# Fitting a nanobody to a branched-chain lipoamide acyltransferase

How does a binder hold a surface where greasy side chains, exposed backbone and charges lie side by side? Covering the greasy parts is favorable, but each polar group taken out of water needs a new partner. That was the problem posed by our target, a sequence from the lipoamide acyltransferase component of the branched-chain alpha-keto acid dehydrogenase complex of Actinomycetes.

The target sequence: MTVSERVFLLPDLGEGLTEADILEWKVAVGDTVDVDQVIAEVETAKAAVEVPCPFAGTVLRLHGEVGQQIVVGEPLITVAPARRCARPARDAGRPPGSPALP

The starting binder, a nanobody of 123 residues: EVQLVESGGGLVQPGGSLTLSCAASGFTETPPYMAWYRQAPGKKRELVAGITKGGRARYMDSVKGRFTISRDNAKNSVYLQMNSLRAEDTAVYYCATLEPIPGSGPGEYYELWGQGTLVTVSS

Predicted structure:
């Protein structure tokens, strides 16, 4: 199984809620996150909710800014799991055996 | 495995138009989100536009009013209509989509990228 960049989408917030506003990012690009670490607080029509991340790894991208509305099914965070690249059939560029980009 | 194939890039004059297309090959469920990114030489890759399965689109500020993203869920394809092109739109454009991570929970995806298609806006 090839390890790739992982994206977590805003999950179902329950009770028919389909959207939330980003109140605060608890992590930044480049930070290391653990499984179930809270990465953001979002505000729904019902309440402010902390969002835990299901991935461990390094934060590559935060999808949105504080104050931005995000809907269920839109990307929230992209995380790179730790890995050492060693393959020809797919790539994330590095020299052969350990490329960084395709 | 799912592959993404971009097409429609090329050389166009300022003020011109192009339509980029991206088709996913390989049988998968309808992707929850598809997007176009671009990368100009010496610059960071940037999100151009994204669209959810339900059709909600978002655009970077510099392309609002000029670019339109759309998708065909039956074909797992995404399109970018680019109008009023400018020299600063010159870049390699990448299609991106999401594939479910086997055995994971809802909302957990791998991000997949195409090989890119070059758009050059030059007189």
């Amino acid at each position: 199984m090839t390890v790739s960049e992982r994206v977590f989408l805003l999950p179902d917030l329950g009770e028919g809620l389909t959207e939330a506003d980003i109140l605060e990012w608890k992590v930044a690009v480049g930070d290391t996150v653990d499984v179930d670490q809270v990465i953001a607080e979002v505000e729904t029509a019902k309440a402010a909710v902390e969002v835990p991340c299901p991935f461990a790894g390094t934060v590559l991208r935060l999808h949105g800014e504080v104050g931005q509305q995000i809907v269920v099914g839109e990307p929230l965070i992209t995380v790179a799991p730790a890995r050492r690249c060693a393959r020809p059939a797919r790539d994330a560029g590095r020299p052969p055996g350990s490329p960084a980009l395709p | 495995e799912v592959q993404l194939v971009e097409s429609g890039g090329g050389l166009v004059q300022p003020g011109g138009s192009l339509t980029l297309s991206c088709a996913a090959s390989g049988f998968t469920e309808t992707p929850p989100y598809m997007a176009w990114y671009r990368q100009a030489p010496g610059k960071k890759r940037e999100l151009v536009a994204g669209i959810t399965k339900g059709g909600r689109a978002r655009y970077m500020d510099s392309v609002k009013g000029r670019f339109t993203i759309s998708r065909d869920n039956a074909k797992n394809s995404v399109y970018l209509q680019m109008n009023s092109l400018r020299a600063e739109d010159t870049a390699v454009y990448y299609c991106a989509t999401l594939e479910p991570i086997p055995g994971s929970g809802p909302g957990e995806y791998y991000e997949l990228w195409g090989q890119g298609t070059l758009v050059t806006v030059s007189s």

All structures and binding outcomes here were computed, and none was measured. Numbering runs sequentially along each chain, without an antibody scheme. Every substitution was in the binder, and each mutant was built on and compared with the current lead, the best design up to that point.

## 1. L98D/Y109W/E111I

The predicted grip of L98D/Y109W/E111I on the target loosened greatly. In the binder's CDR3 loop, L98 had rested against target V7 and L9, while Y109 and E111 made backbone hydrogen bonds with target V7 and E5, respectively. The mutant could not be placed reliably. An aspartate facing hydrocarbon was a plausible liability, but its effect was not isolated.

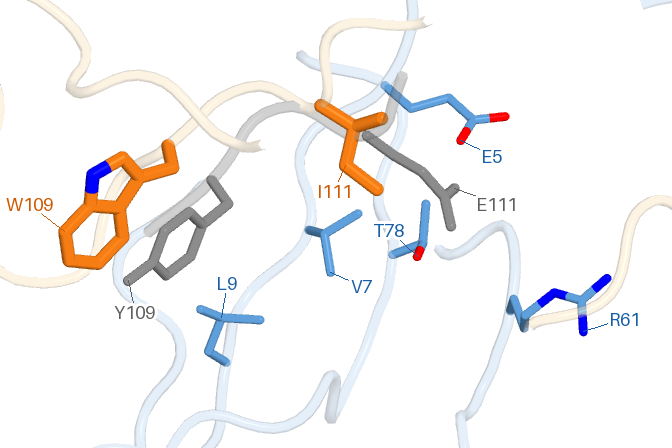
Y109W/E111I near target E5, V7, L9, R61 and T78, with old side chains gray, new ones orange and target residues blue. In every panel, a dashed line is a polar contact in that particular model; the text goes by what most predictions agree on, which may be fewer bonds.

## 2. E108F

With E108F, predicted affinity for the target worsened. The original CDR3 glutamate lay against target F8, P54 and F55, a patch that might seem to invite another aromatic ring. The mutant gave no trustworthy pose, however, so contacts could not explain the loss.

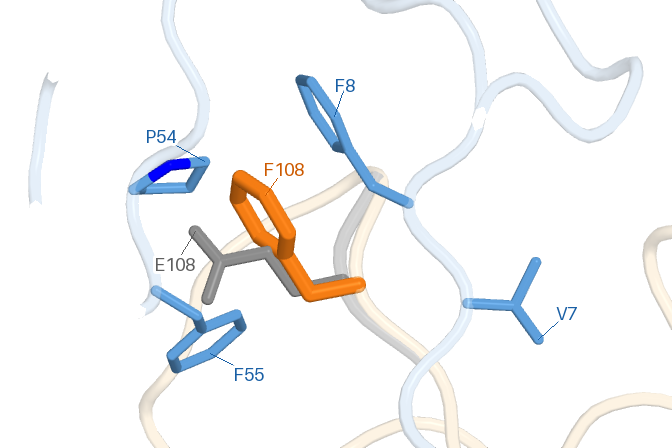
E108F beside target V7, F8, P54 and F55.

## 3. Y109I/Y110W

The Y109I/Y110W mutant was predicted to bind far less tightly than the current lead. In CDR3, Y109 had covered target L9, and Y110 had leaned on target S4 and R6. The new arrangement was uncertain. A branched side chain next to a larger ring may have fitted poorly where the two backbones paired.

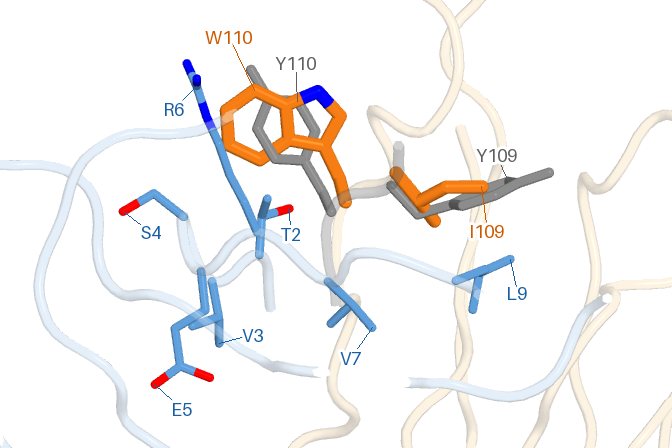
Y109I/Y110W with target S4, E5, R6, V7 and L9.

## 4. Y33D/R56F/Y110M

Set against the current lead, Y33D/R56F/Y110M was judged far worse in computed binding. Y33 in CDR1 had touched target P75, R56 in CDR2 had hydrogen-bonded to target Q69, and Y110 in CDR3 had met target S4 and R6. With every binding loop altered and no dependable model, no single substitution could be blamed.

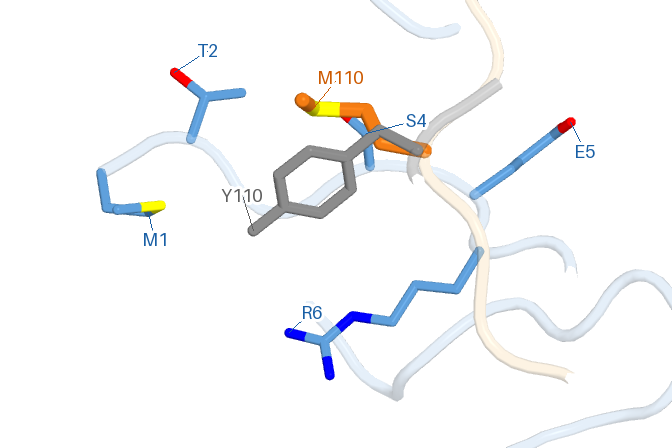
Y110M, with the mutant laid onto the earlier design's pose, near target M1, T2, S4, E5 and R6.

## 5. G107Y

For G107Y, modelled binding was far stronger than that of the current lead. The CDR3 glycine had offered only a backbone hydrogen bond to target L9. Tyrosine kept that bond, spread against target F8, L9, P11, D12 and V72, and added a hydrogen bond to the backbone of target D12.

The likely reason was tyrosine's dual character: a broad ring to cover nonpolar surface, and a hydroxyl to meet a polar group at its edge. G107Y was carried forward.

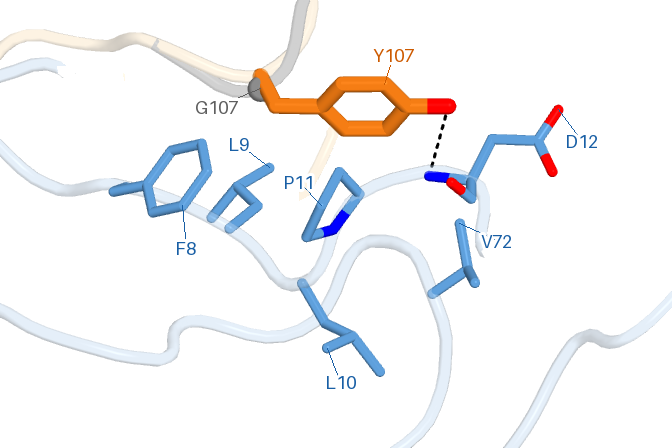
G107Y among target F8, L9, L10, P11, D12 and V72.

## 6. Y107M/E108F

Y107M/E108F was a large loss for predicted binding. It removed the CDR3 tyrosine that reached target P11 and D12, along with the glutamate beside target P54 and F55. No reliable pose emerged. Because E108F had already fared poorly alone, the loss could not simply be assigned to methionine.

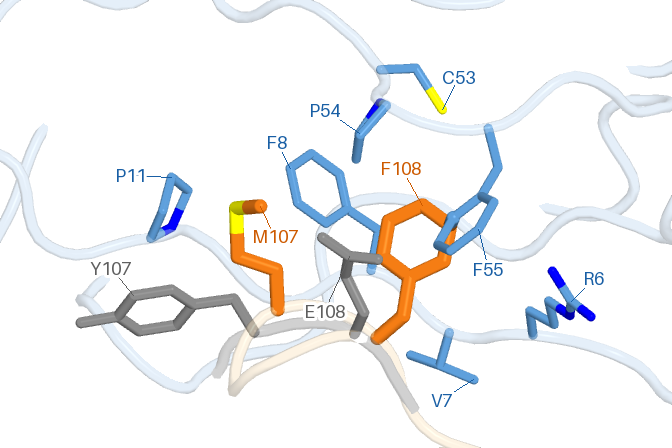
Y107M/E108F near target F8, P11, P54 and F55.

## 7. R56W/R58Q

The modelled grip of R56W/R58Q loosened sharply. In CDR2, R56 had contacted target Q69 and V71, whereas tryptophan lay against target E74. Binder R58 had formed a salt bridge with target E74 and a hydrogen bond to the backbone of target Q69, but the shorter, neutral glutamine held no lasting contact. Losing that anchor probably mattered, though tryptophan may have contributed.

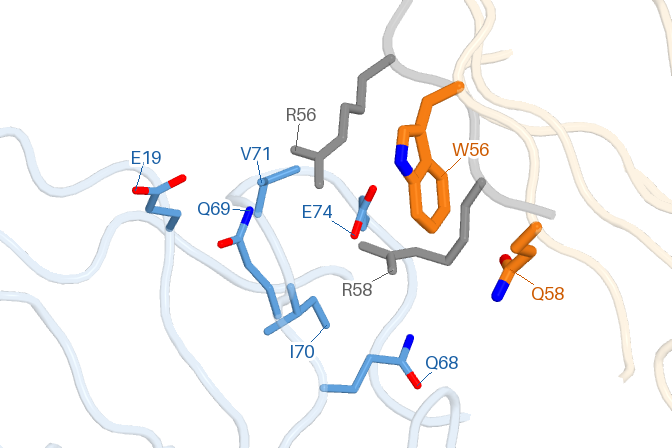
R56W/R58Q facing target Q68, Q69, V71 and E74.

## 8. L98I/Y107M/Y110F

With L98I/Y107M/Y110F, all in CDR3, computed affinity worsened. I98 still met target V7 and L9, and F110 stayed beside target R6. Binder M107 kept the backbone bond to target L9 and much of the nonpolar contact, but lost the hydrogen bond to target D12, one possible cost. The pose also shifted, and new contacts, binder Y37 against target R61 and a salt bridge from binder R56 to target E74, did not compensate.

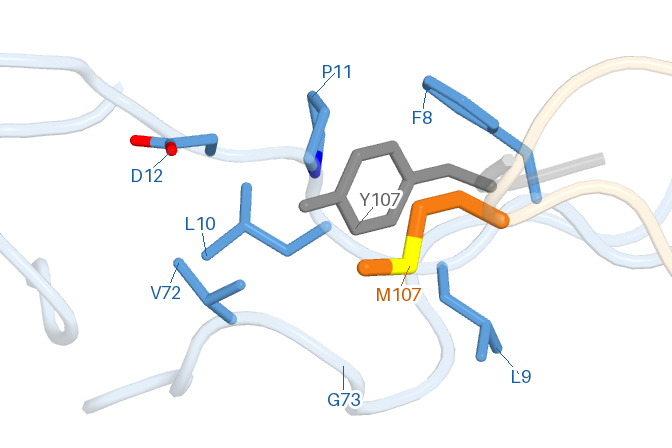
Y107M beside target F8, L9, P11, D12, V72 and G73.

## 9. E111Y

The E111Y mutant was expected to bind less tightly than the current lead. This CDR3 glutamate sat near the like charge of target E5, but in the current lead it also formed a salt bridge with target R61. Tyrosine preserved the backbone bond to target E5 and the contact with target V7, and reached target T78. Perhaps the lost bridge or the added bulk outweighed any relief from repulsion.

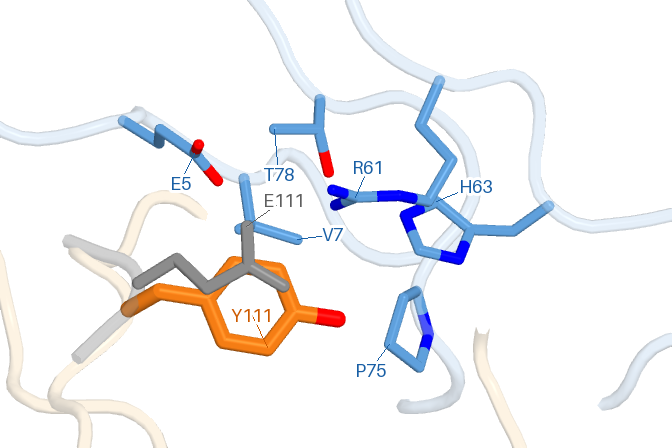
E111Y with target E5, V7, R61 and T78.

## 10. P32S/Y107K

Compared with the current lead, P32S/Y107K was judged far worse in predicted binding. Both P32 in CDR1 and Y107 in CDR3 had helped cover target L9. The mutant's position remained unresolved, but a small polar serine and a charged lysine were plausibly poor neighbors for that leucine.

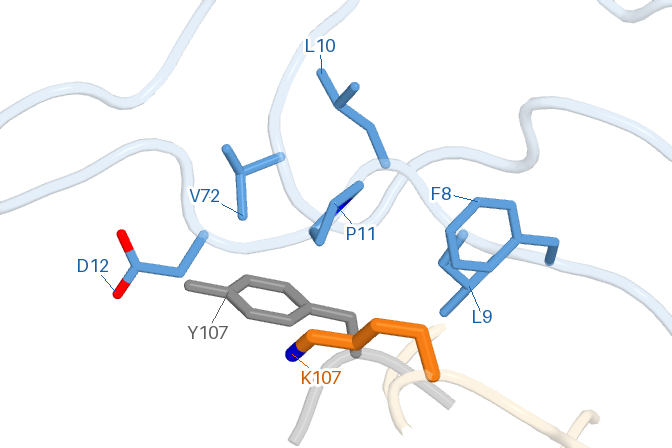
Y107K near target F8, L9, P11, D12 and V72.

## 11. Y107V/Y109T/E111G

For Y107V/Y109T/E111G, computed binding was far weaker than that of the current lead. These CDR3 positions had paired with the backbone of target L9, V7 and E5, respectively. Such bonds need no particular side chain in principle, yet no convincing complex was obtained. Smaller side chains and a flexible glycine may have left the pairing unsupported.

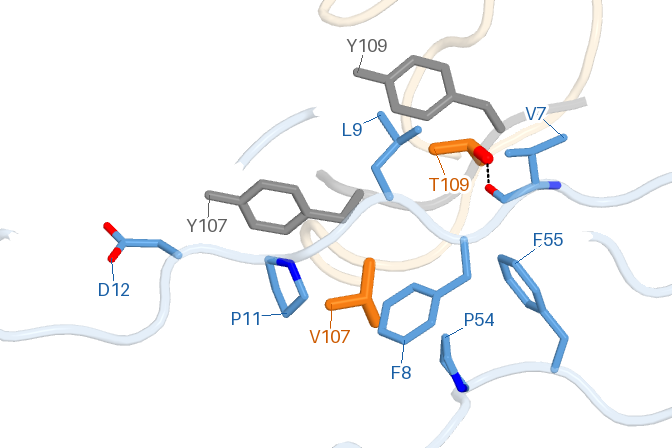
Y107V/Y109T alongside target V7, F8, L9, P11 and D12.

## 12. Y109D

Y109D was a large loss for modelled binding. Aspartate retained this CDR3 position's backbone bond to target V7 but gave up the ring's contact with target L9. Elsewhere, binder P32 left target L9, binder I101 left target F55, and binder R58 lost its bond to target Q69.

New polar contacts with target H63, E74 and T78 did not make up the difference. The ring probably both sheltered the leucine and helped seat the wider interface.

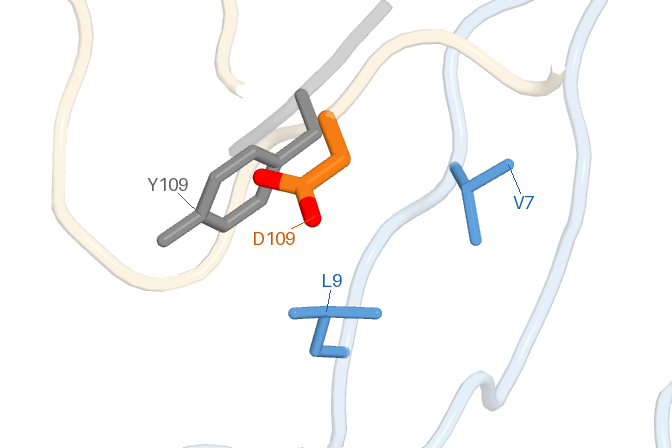
Y109D beside target V7 and L9.

## 13. I101W

The predicted grip of I101W loosened greatly. The CDR3 isoleucine had fitted against target R6 and F55. Tryptophan touched only the arginine, and the binder shifted. The large, rigid ring apparently could not settle where the compact side chain had, so more hydrophobic bulk bought less useful contact.

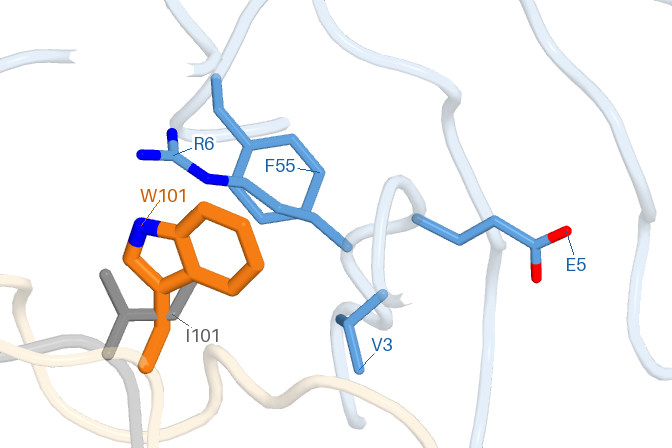
I101W near target V3, E5, R6 and F55.

## 14. P32I/R56M

With P32I/R56M, expected affinity worsened. Isoleucine in CDR1 maintained contact with target L9. Methionine in CDR2 lay against target V71 and E74 but lacked arginine's hydrogen bond to target Q69. Binder Y37 and R58 also gained packing against target R61 and E74, respectively. These contacts offered no clear explanation, although proline's rigidity may have been missed.

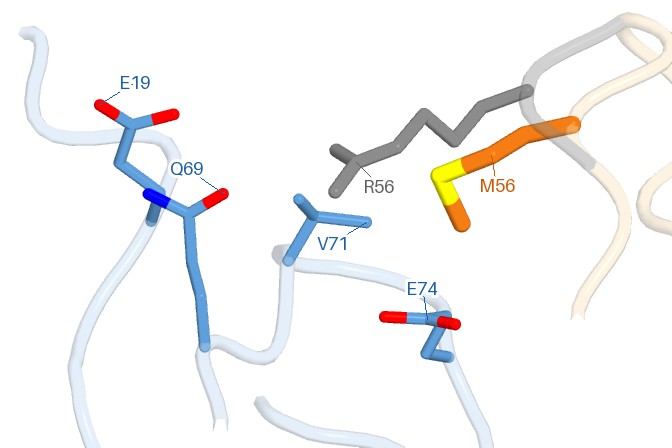
R56M with target E19, Q69, V71 and E74.

## 15. R56H/S104G

The R56H/S104G mutant was predicted to bind more tightly than the current lead. Histidine in CDR2 stayed against target V71 while giving up the hydrogen bond to target Q69, which suggested that this bond was dispensable. Position 104 in CDR3 had no persistent target contact before or after. The contacts did not account for the gain, and both substitutions were carried forward.

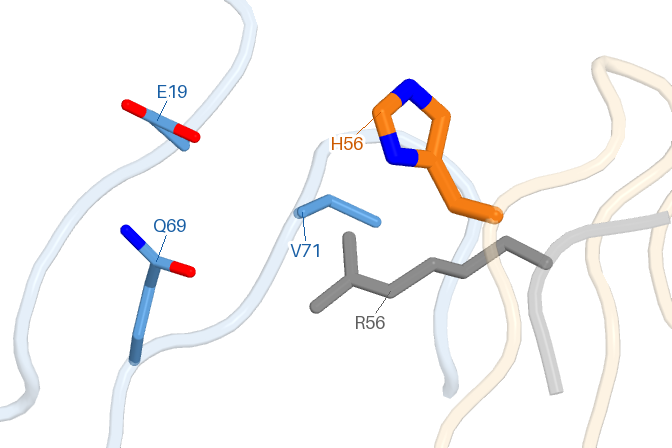
R56H beside target E19, Q69 and V71.

## 16. R58K/Y107G/Y110E

Weighed against the current lead, R58K/Y107G/Y110E was judged far worse in modelled binding. Lysine preserved the CDR2 links to target Q69 and E74. In CDR3, however, G107 merely grazed the target and lost the bonds to target L9 and D12, while E110 left target S4 and R6 and only brushed target E5. The pose shifted, and binder E111 let go of target E5 and V7. The damage thus appeared to center on CDR3.

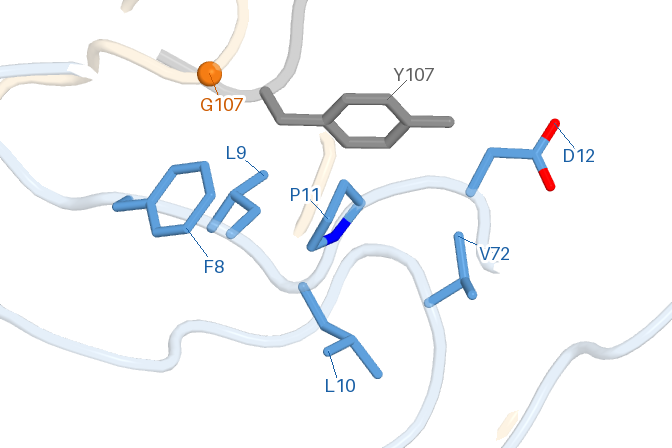
Y107G among target F8, L9, P11, D12 and V72.

## 17. A57T/R58K/Y110D

For A57T/R58K/Y110D, predicted binding was weaker than that of the current lead. In CDR2, position 57 still made no steady contact, and K58 kept the salt bridge to target E74 but lost the bond to the backbone of target Q69. In CDR3, D110 stayed against target S4 and formed a salt bridge with target R6. Binder H56 also gained a hydrogen bond to target E74. The new polar pairs, which had to compete with water, may have been worth less than the ring and bond given up.

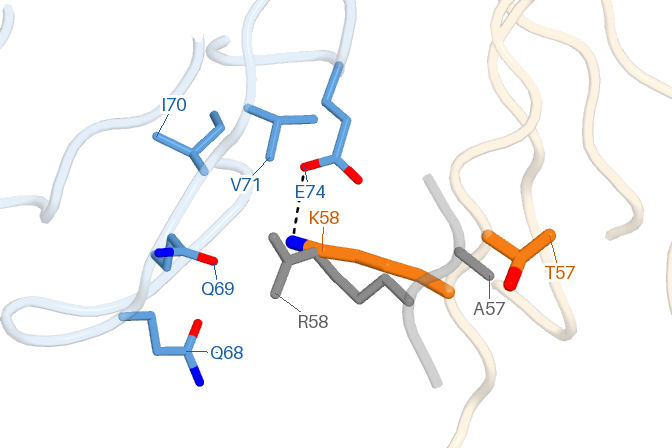
A57T/R58K facing target Q68, Q69, I70, V71 and E74.

## 18. P32F/R58I

P32F/R58I was a heavy loss for computed binding. A bulky ring replaced the CDR1 proline beside target L9, and isoleucine in CDR2 could reproduce neither arginine's salt bridge to target E74 nor its hydrogen bond to target Q69. Either change could have hurt, and the structure was too uncertain to tell.

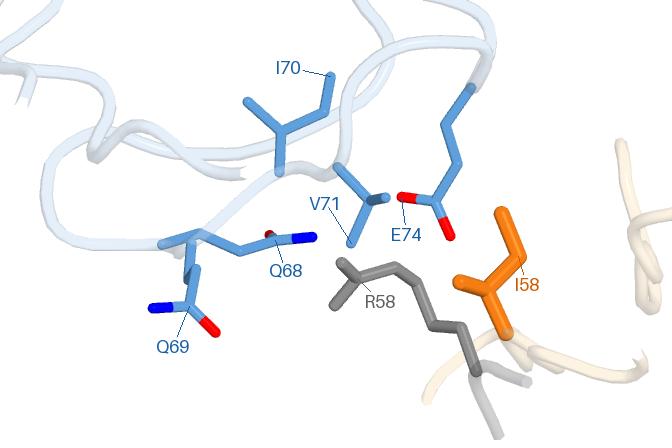
R58I near target Q68, Q69, I70, V71 and E74.

## 19. H56Y/E99Q/E111Q

The predicted grip of H56Y/E99Q/E111Q tightened. Tyrosine in CDR2 kept the contact with target V71 and extended to target E74. In CDR3, position 99 had no stable target contact in either form. Q111 retained the backbone bond to target E5 and the contact with target V7, and now rested against that glutamate without a like charge.

The earlier salt bridge from binder E111 to target R61 was already absent in the current lead, so removing the charge may have eased repulsion at little cost. No substitution was isolated, and all three were carried forward.

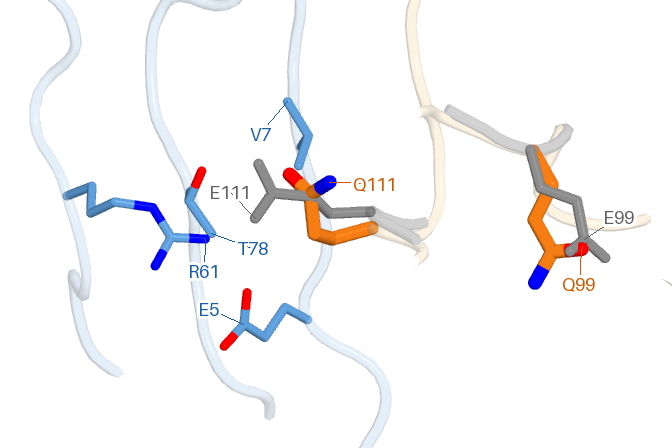
E99Q/E111Q with target E5, V7, R61 and T78.

## What the predictions favor

The best design overall differed from the start by R56Y/E99Q/S104G/G107Y/E111Q. Its predicted binding was far better, and its interface was modelled with confidence.

Its sequence: EVQLVESGGGLVQPGGSLTLSCAASGFTETPPYMAWYRQAPGKKRELVAGITKGGYARYMDSVKGRFTISRDNAKNSVYLQMNSLRAEDTAVYYCATLQPIPGGGPYEYYQLWGQGTLVTVSS

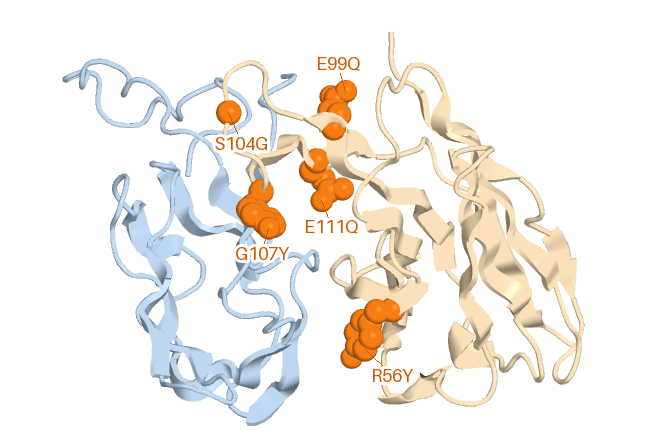
The whole final complex, with the target pale blue, the binder pale orange and side chains that differ from the start as orange spheres.

So what did this target want? The predictions favored a CDR3 whose backbone at 107, 109 and 111 paired with target L9, V7 and E5, supported by suitable side chains. The clearest evidence, from single substitutions, was for tyrosine at binder 107, reaching target P11 and D12, and tyrosine at binder 109, covering target L9. Single substitutions also favored isoleucine over tryptophan at binder 101 and glutamate over phenylalanine at binder 108, both beside target F55.

Other preferences rested on combined substitutions and were less certain. The best binder kept P32 and L98 against target L9, Y33 against target P75, and Y110 along target S4 and R6. It used R58 to link target E74 with the backbone of target Q69, a modest aromatic ring at 56 against target V71, and neutral glutamine at 111 beside target E5.

The predictions argued against shrinking or charging the binder's tyrosines at 107 and 109, forcing large rings into 101, 108 or 111, and, more tentatively, removing the positive charge at 58. They favored keeping the backbones paired and the nonpolar surface covered, with each charge placed near a complementary partner.